# A helical minibinder against an archaeal Tfx family DNA-binding protein

The starting design was a 68-residue minibinder that laid two helices against its target, a Tfx family DNA-binding protein from Archaea. All structures and binding outcomes here are predictions, with no affinity measurements behind them.

Target sequence: MNTFLTPMQIKILELRAKGHTQAAIAGMLGTTRANISITEKRARKNVEKANATLDLFRKIGSPKVIEIKDGEDIFNVPKEVFSCATICNIKVKENTLSLIDKIKRSVPDKIQGRVVKEKIEITILKDGGVIIE

Starting binder: SAEQNRQAERLKARVIERNREIEESPNPDEAELAKNLRILARIFELLDSGDPDAAEAALERAIALSRQ

Modelled complex:
């Protein structure tokens, strides 16, 4: 299989998913816990980079970007998203509350309470997905 | 606290799922949607709080709203 992860990185992630600690994995593989920690960190960074690459590619083809300015209440944002999506004939795969939660989870550093403190971009994808930055 | 955060996340998940059911209904209950938005607002106050007493108050309010 052609992937960004080395066989060792895959093995470590599999063992972590099964609940093993880094120390236990180090014992299993005959290496140090420090080596497992570094290798896992590299594996997870590779996954993050791959996800970022896919997001960028999907955005290049997207039909609509919405800007949410500082001072706006995030509880009012879903109406803007659904309205724009309807104009573009896109069925958004979020509901009112899940979209609000997705905004809060995606860009918590740009929000204070319910109020936007730094501009947010929302990209509506052709498949109904939403990217929040 | 970690327990307060776990309770808030469970309630958030339930309210989000309930909202999906409401919005997929042919005649959505607008009063219930408004109530669920208020519950979510209290959950965010809890998760943003650094004050244990404020977090407890937000959790109690969110639970009380969910029982109405």
């Amino acid at each position: 299989m052609n992937t960004f992860l080395t066989p060792m990185q895959i093995k470590i992630l599999e063992l972590r998913a099964k609940g093993h600690t880094q120390a236990a994995i180090a014992g299993m593989l005959g290496t140090t816990r420090a080596n497992i920690s570094i290798t896992e960190k590299r594996a997870r960074k590779n996954v993050e980079k791959a996800n970022a690459t896919l997001d960028l590619f999907r955005k290049i083809g997207s039909p609509k970007v919405i800007e949410i300015k500082d001072g706006e209440d995030i509880f009012n944002v879903p109406k803007e998203v659904f309205s724009c999506a309807t104009i573009c004939n896109i069925k958004v795969k979020e509901n009112t509350l899940s979209l609000i939660d997705k905004i809060k989870r995606s860009v918590p550093d740009k929000i204070q309470g319910r109020v936007v403190k730094e501009k947010i971009e929302i990209t509506i994808l052709k498949d109904g997905g939403v990217i929040i930055e | 606290s970690a327990e307060q955060n776990r309770q808030a996340e469970r309630l958030k998940a339930r309210v989000i799922e309930r909202n999906r059911e409401i919005e997929e209904s042919p005649n959505p209950d607008e009063a219930e949607l408004a109530k669920n938005l208020r519950i979510l607002a209290r959950i965010f106050e809890l998760l943003d709080s650094g004050d244990p007493d404020a977090a407890e108050a937000a959790l109690e309010r969110a639970i009380a709203l969910s029982r109405q």

On the binder's first helix, Lys12 formed a salt bridge with target Asp101, and Ile16 rested against target Leu97, Ser98 and Asp101. Binder Asn19 hydrogen-bonded to target Asn95 and touched Leu97, while binder Glu23 hydrogen-bonded to target Thr96, including its backbone.

The second helix supplied a hydrophobic face. Binder Leu37, Leu40, Ala41 and Phe44 gathered around target Phe75 and between them also covered Leu97, Ile100 and Lys104. Beyond them, binder Asp48 made a salt bridge with target Lys104. Substitutions below always refer to the binder.

## 1. p.Arg20Lys/p.Leu37Phe

According to the prediction, p.Arg20Lys/p.Leu37Phe made the binder worse at holding the target. Lys20 sat against target Asn95, which Arg20 had only grazed. Phe37 kept the leucine's contacts with target Phe75 and Leu97 and also reached Thr96, while binder Asn19 lost its hydrogen bond to Asn95. The bulkier ring may have disturbed the fit, though either substitution could have been responsible. The starting design was kept.

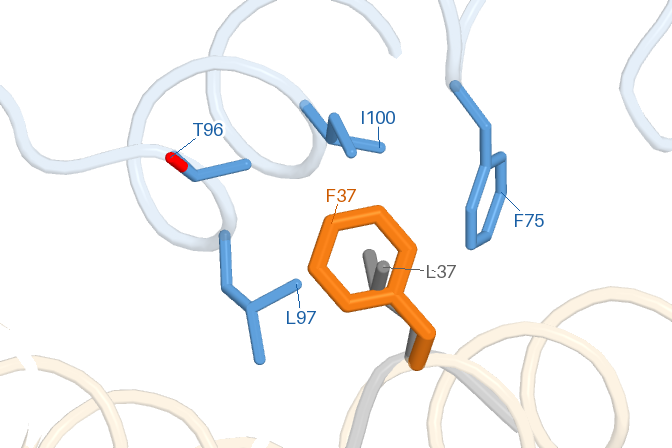
Close-up of p.Leu37Phe near target Phe75, Thr96, Leu97 and Ile100, with the old side chain gray, the new one orange and target residues blue. Here and below, any dashes link polar atoms that lie close in one sampled model; the discussion ignores those that don't recur across predictions.

## 2. p.Ile16Phe/p.Leu33Met

When p.Ile16Phe/p.Leu33Met was introduced into the starting design, predicted binding was greatly weakened. Ile16 had lain against target Leu97, Ser98 and Asp101, whereas Leu33, on the second helix, had only brushed Leu97. The variant could not be placed reliably, so its contacts were unknown. An aromatic ring may have been a poor match for the space that isoleucine filled.

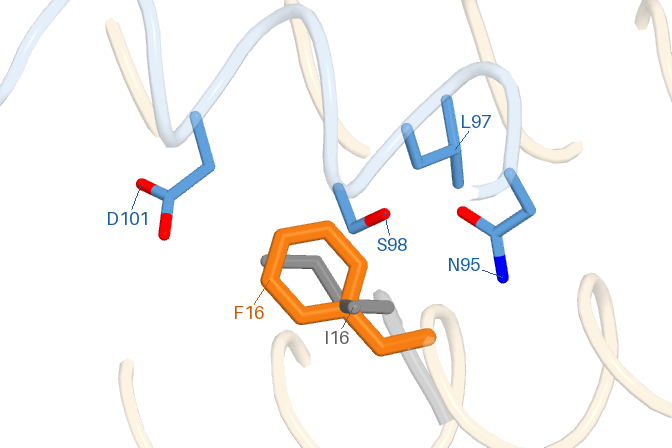
Close-up of p.Ile16Phe with target Asn95, Leu97, Ser98 and Asp101.

## 3. p.Arg20Ala/p.Leu37Tyr

Put simply, p.Arg20Ala/p.Leu37Tyr was predicted to make the binder stick much less tightly. Ala20, like the arginine, hardly met target Asn95. Tyr37 touched target Phe75, Leu97 and additionally Thr96, as Phe37 had. The contacts did not explain so large a drop, although a bulky ring bearing a polar hydroxyl may have suited this hydrophobic patch poorly.

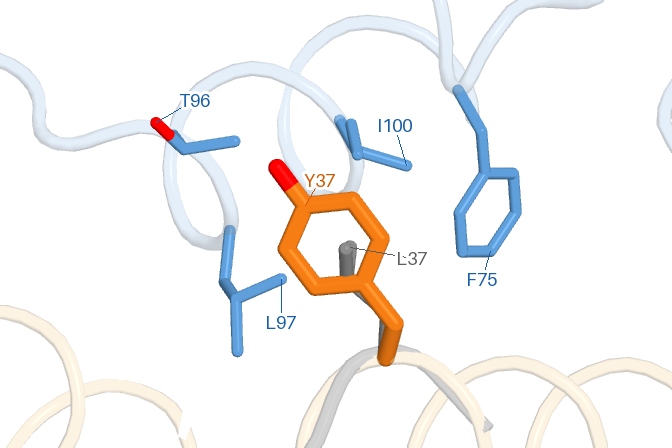
Close-up of p.Leu37Tyr with target Phe75, Thr96, Leu97 and Ile100.

## 4. p.Asn19Gly/p.Arg20Pro

The p.Asn19Gly/p.Arg20Pro variant probably bound far worse, according to the model, which found no dependable binding position. Glycine removed the side chain that had met target Asn95 and Leu97, and proline replaced a marginal contact with Asn95. Glycine makes a backbone flexible and proline lacks the amide hydrogen that a helix needs, so together they may have destabilized the first helix.

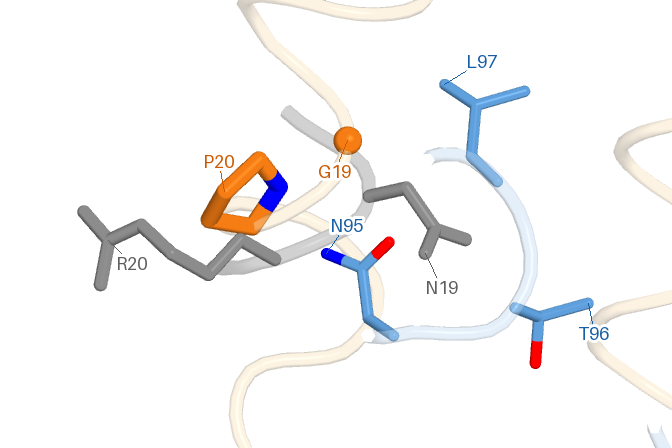
Close-up of p.Asn19Gly/p.Arg20Pro with target Asn95, Thr96 and Leu97.

## 5. p.Val15Leu/p.Asn19Ser

By the prediction, p.Val15Leu/p.Asn19Ser left the binder much worse at holding the target. Val15 had lightly touched target Leu97, and Asn19, one helical turn away, had contacted both Leu97 and Asn95. The variant's placement was too uncertain to read. Serine may have been too small to cover those residues, or the longer leucine may have crowded Leu97.

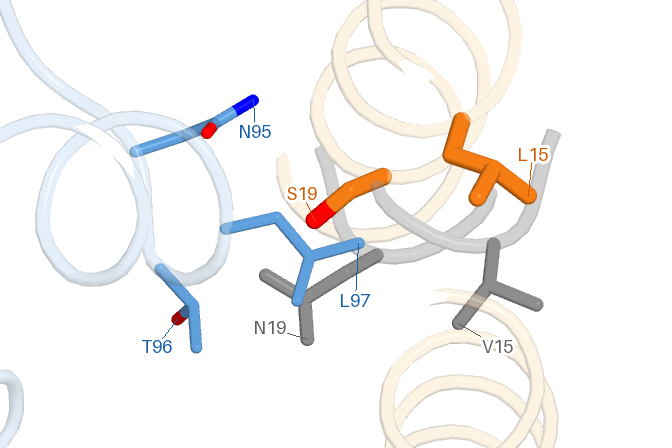
Close-up of p.Val15Leu/p.Asn19Ser with target Asn95, Thr96 and Leu97.

## 6. p.Leu37Ile/p.Phe44Leu

With p.Leu37Ile/p.Phe44Leu introduced, computed binding was sharply weakened, and no trustworthy complex emerged. Leu37 had met target Phe75 and Leu97, and Phe44 had spanned Phe75, Ile100 and Lys104. Both replacements were hydrophobic, but isoleucine branches closer to the backbone and leucine lacks the broad face of a ring. This suggested that shape mattered as well as hydrophobicity.

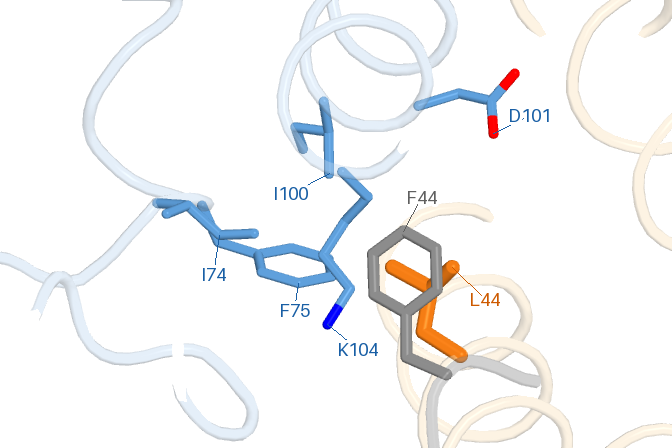
Close-up of p.Phe44Leu with target Ile74, Phe75, Ile100, Asp101 and Lys104.

## 7. p.Arg38Glu/p.Leu47Phe

In plain terms, p.Arg38Glu/p.Leu47Phe was expected to make the binder stick more tightly. Both positions lay on the second helix, and neither made lasting contact with the target before or after, so direct contacts offered no explanation. The charge reversal may have improved the overall electrostatics, or the phenylalanine may have firmed up the binder's own fold. Both were carried forward in the new best design so far.

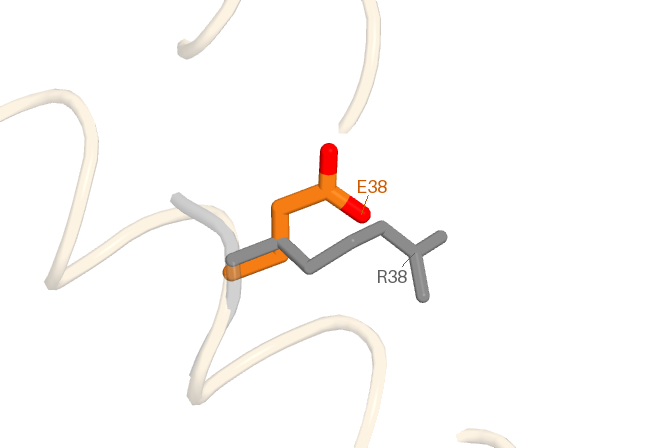
Close-up of p.Arg38Glu, with no target residue near enough to be drawn.

## 8. p.Glu23Met/p.Leu40Phe

The p.Glu23Met/p.Leu40Phe variant was predicted to bind far worse than the best design so far. Glu23 had touched target Asn95 and hydrogen-bonded to Thr96, but methionine, lacking a carboxylate, made no lasting contact. Phe40 retained target Phe75, Leu97 and Ile100 and added Asp101.

Elsewhere, binder Phe44 picked up target Ile74, Gly113 and Arg114, while binder Asn19 no longer rested against Asn95, nor Leu37 against Leu97. The binder seemed to have shifted, gaining contact at one end of the site and giving it up at the other.

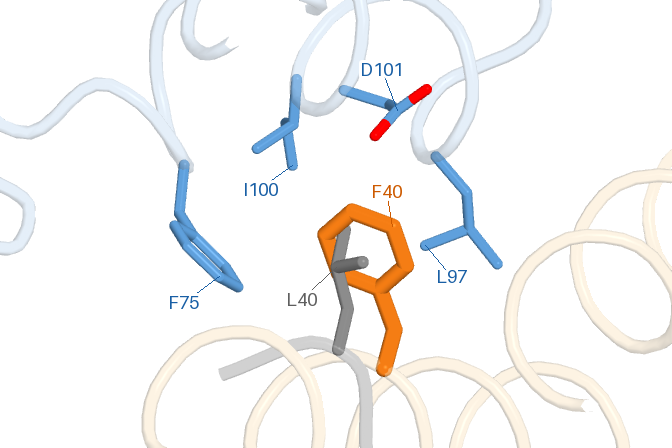
Close-up of p.Leu40Phe with target Phe75, Leu97, Ile100 and Asp101.

## 9. p.Leu37Gln/p.Phe44Arg

According to the prediction, p.Leu37Gln/p.Phe44Arg made the binder far worse at holding the target, with no convincing bound arrangement. Two hydrophobic side chains flanking target Phe75 had become polar or charged. Burying such groups is costly without partners for them, and Arg44 may also have been repelled by target Lys104.

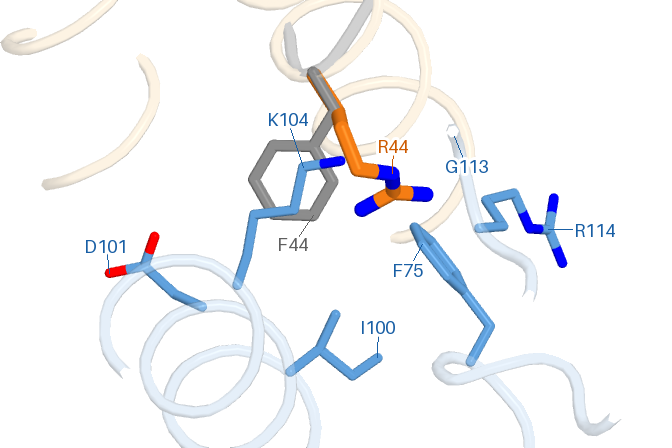
Close-up of p.Phe44Arg, laid onto the earlier design's pose, with target Phe75, Ile100, Asp101, Lys104, Gly113 and Arg114.

## 10. p.Leu37Tyr/p.Phe44Leu

When p.Leu37Tyr/p.Phe44Leu was introduced into the best design so far, modelled binding fell steeply, and the binder's position became uncertain. The pair put a larger side chain beside target Leu97 and a smaller one beside Ile100 and Lys104. Moving the aromatic ring along the helix in this way apparently did not preserve the fit around target Phe75.

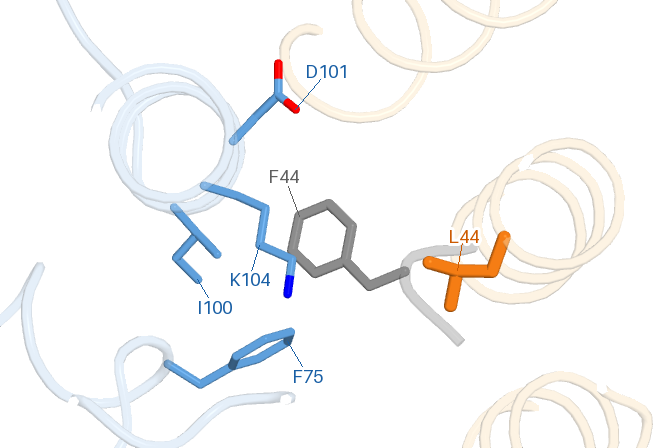
Close-up of p.Phe44Leu, laid onto the earlier design's pose, with target Phe75, Ile100, Asp101 and Lys104.

## 11. p.Ala41Arg/p.Phe44Arg

Put simply, p.Ala41Arg/p.Phe44Arg was predicted to loosen the binder's grip greatly. Ala41 and Phe44 had both lain against target Phe75, and the variant gave no reliable complex. Two long, positively charged side chains probably fitted poorly on a hydrophobic surface next to target Lys104, especially where there had been only alanine's methyl group.

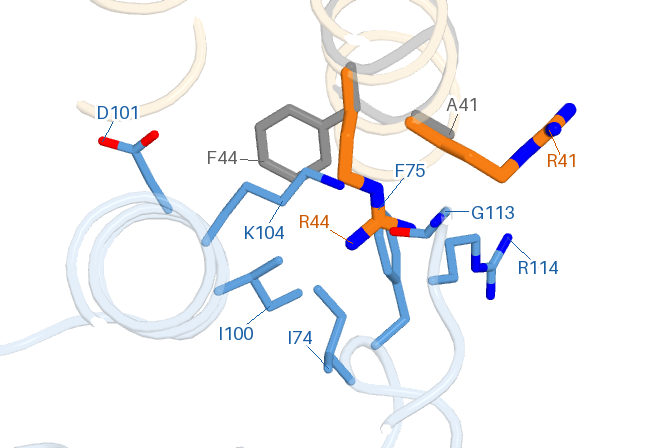
Close-up of p.Ala41Arg/p.Phe44Arg, laid onto the earlier design's pose, with target residues including Phe75, Ile100, Lys104 and Arg114.

## 12. p.Asn36Ser/p.Phe44Leu

The p.Asn36Ser/p.Phe44Leu variant probably bound much worse, going by the model. Ser36, on the second helix, settled against target Leu97, which Asn36 had only skimmed. Leu44 kept target Phe75 and Lys104 but no longer reached Ile100. That loss suggested a gap in the hydrophobic interface, consistent with the other Leu44 variants, although this substitution was never tested alone.

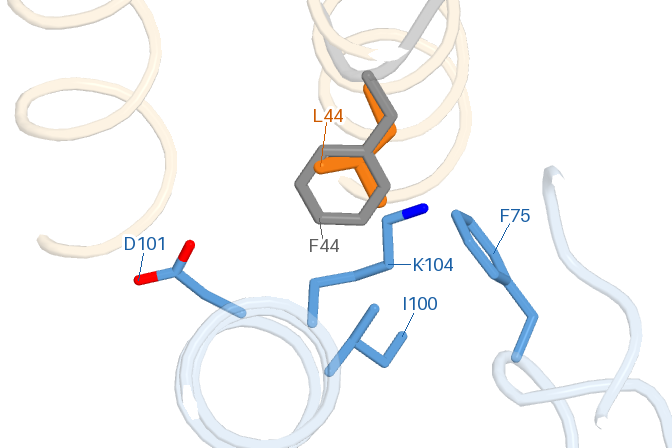
Close-up of p.Phe44Leu with target Phe75, Ile100, Asp101 and Lys104.

## 13. p.Ile16Gly/p.Leu40Val

The prediction was that p.Ile16Gly/p.Leu40Val made the binder much worse at holding the target. In the best design so far, Ile16 covered target Leu97, Ser98 and Asp101 and made a backbone hydrogen bond with Asn95, while Leu40 met Phe75, Leu97 and Ile100. The variant could not be positioned with confidence. Shrinking both side chains probably left target Leu97 poorly covered, and both replacements also favor helices less.

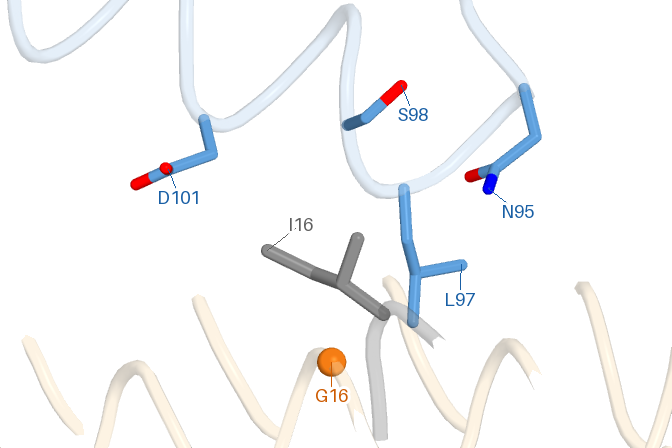
Close-up of p.Ile16Gly, laid onto the earlier design's pose, with target Asn95, Leu97, Ser98 and Asp101.

## 14. p.Lys12Arg/p.Glu23Tyr

Once p.Lys12Arg/p.Glu23Tyr was introduced, predicted binding was severely weakened, and the model settled on no clear arrangement. Lys12 had paired with target Asp101 while lying near the like-charged Arg105, and Glu23 had hydrogen-bonded to Thr96. Arginine preserved the charge, whereas tyrosine replaced a carboxylate with a bulky neutral ring. The latter seemed the likelier cause, but their effects could not be separated.

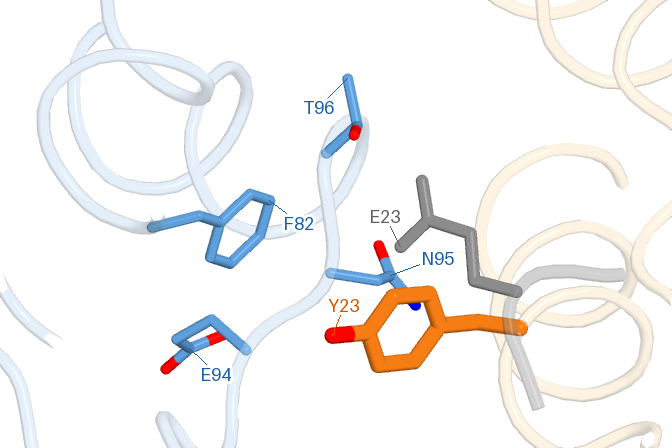
Close-up of p.Glu23Tyr with target Phe82, Glu94, Asn95 and Thr96.

## 15. p.Asn19Thr/p.Gly50Thr

In short, p.Asn19Thr/p.Gly50Thr was predicted to make the binder stick more tightly. Thr19 stayed against target Asn95 and Leu97 without the asparagine's hydrogen bond, and binder Asn36 came into firmer contact with Leu97. Position 50, in a loop, had no persistent target contact with either residue.

Threonine's methyl group, absent from serine and glycine, may have suited Leu97, though Thr50 could also have helped indirectly. The hydrogen bond from position 19 appeared dispensable. Both substitutions were carried forward in the new best design so far.

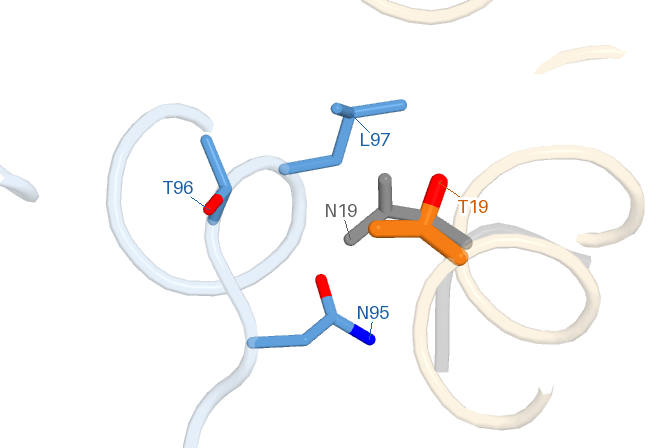
Close-up of p.Asn19Thr with target Asn95, Thr96 and Leu97.

## 16. p.Ile16Val/p.Leu37Phe

The p.Ile16Val/p.Leu37Phe variant was expected to bind far worse than the best design so far, and its placement was unreliable. Both original side chains had touched target Leu97. Valine trimmed a carbon from one, while phenylalanine enlarged the other. With larger and smaller residues at position 16 all appearing in weaker variants, isoleucine seemed a close fit, though each had come with a second substitution.

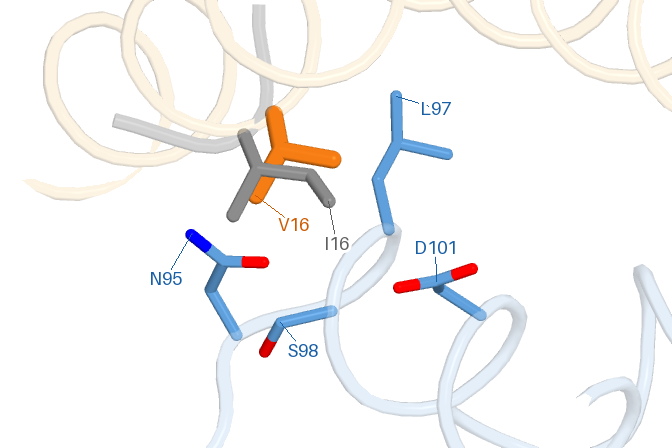
Close-up of p.Ile16Val with target Asn95, Leu97, Ser98 and Asp101.

## 17. p.Leu40Phe/p.Asp48Leu

According to the prediction, p.Leu40Phe/p.Asp48Leu made the binder far worse at holding the target. Leu48 touched target Gly113 but gave up the salt bridge to Lys104. Phe40 again added target Asp101 to its contacts, and binder Phe44 again reached Ile74, Gly113 and Arg114.

Meanwhile, binder Glu23 lost its hydrogen bonds to target Thr96, and Asn36 lost contact with Leu97. The resemblance to trial 8 suggested that a ring at position 40 levered the binder away from this end of the site.

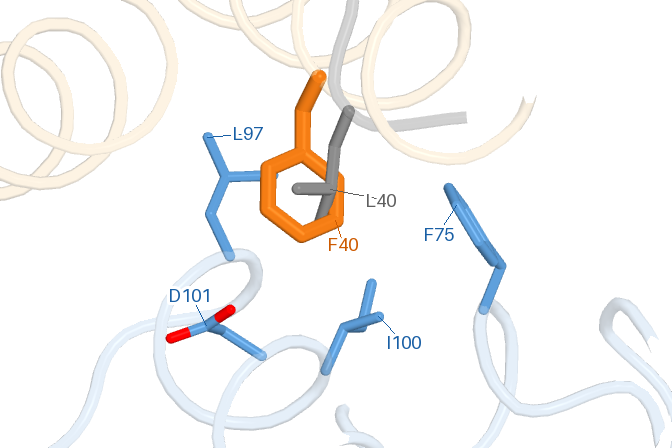
Close-up of p.Leu40Phe with target Phe75, Leu97, Ile100 and Asp101.

## The final design

The best design overall came from trial 15 and carried p.Asn19Thr/p.Arg38Glu/p.Leu47Phe/p.Gly50Thr. It was predicted to bind far better than the starting design, with a confidently modelled interface. Of its substituted residues, only Thr19 made steady contact with the target.

Final binder: SAEQNRQAERLKARVIERTREIEESPNPDEAELAKNLEILARIFELFDSTDPDAAEAALERAIALSRQ

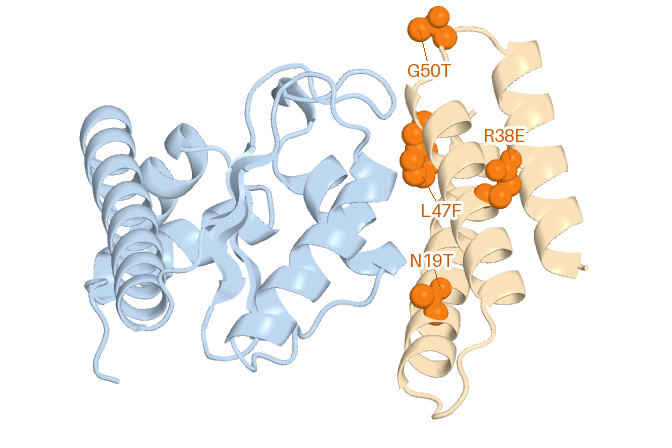
The whole final complex, with the target pale blue, the binder pale orange and side chains that differ from the start as orange spheres.

## What this target wants from a binder

The predictions favored a closely fitted hydrophobic face over target Phe75, Leu97 and Ile100. On the binder, that meant isoleucine at 16, leucines at 37 and 40, a small alanine at 41 and phenylalanine at 44, with Val15, Thr19 and Asn36 completing the cover around Leu97. At the edges, the favored designs kept binder Glu23 hydrogen-bonded to target Thr96, Lys12 paired with target Asp101, and Asp48 paired with target Lys104.

The predictions argued against rings at binder positions 16, 37 and 40, smaller side chains at 16, 40 and 44, polar or charged groups over target Phe75, helix breakers in the first helix, and loss of the carboxylates at 23 and 48. Because substitutions came in pairs, these preferences are inferences. Added contacts often accompanied weaker predicted binding, whereas both gains left the main hydrophobic residues intact and included changes outside the interface.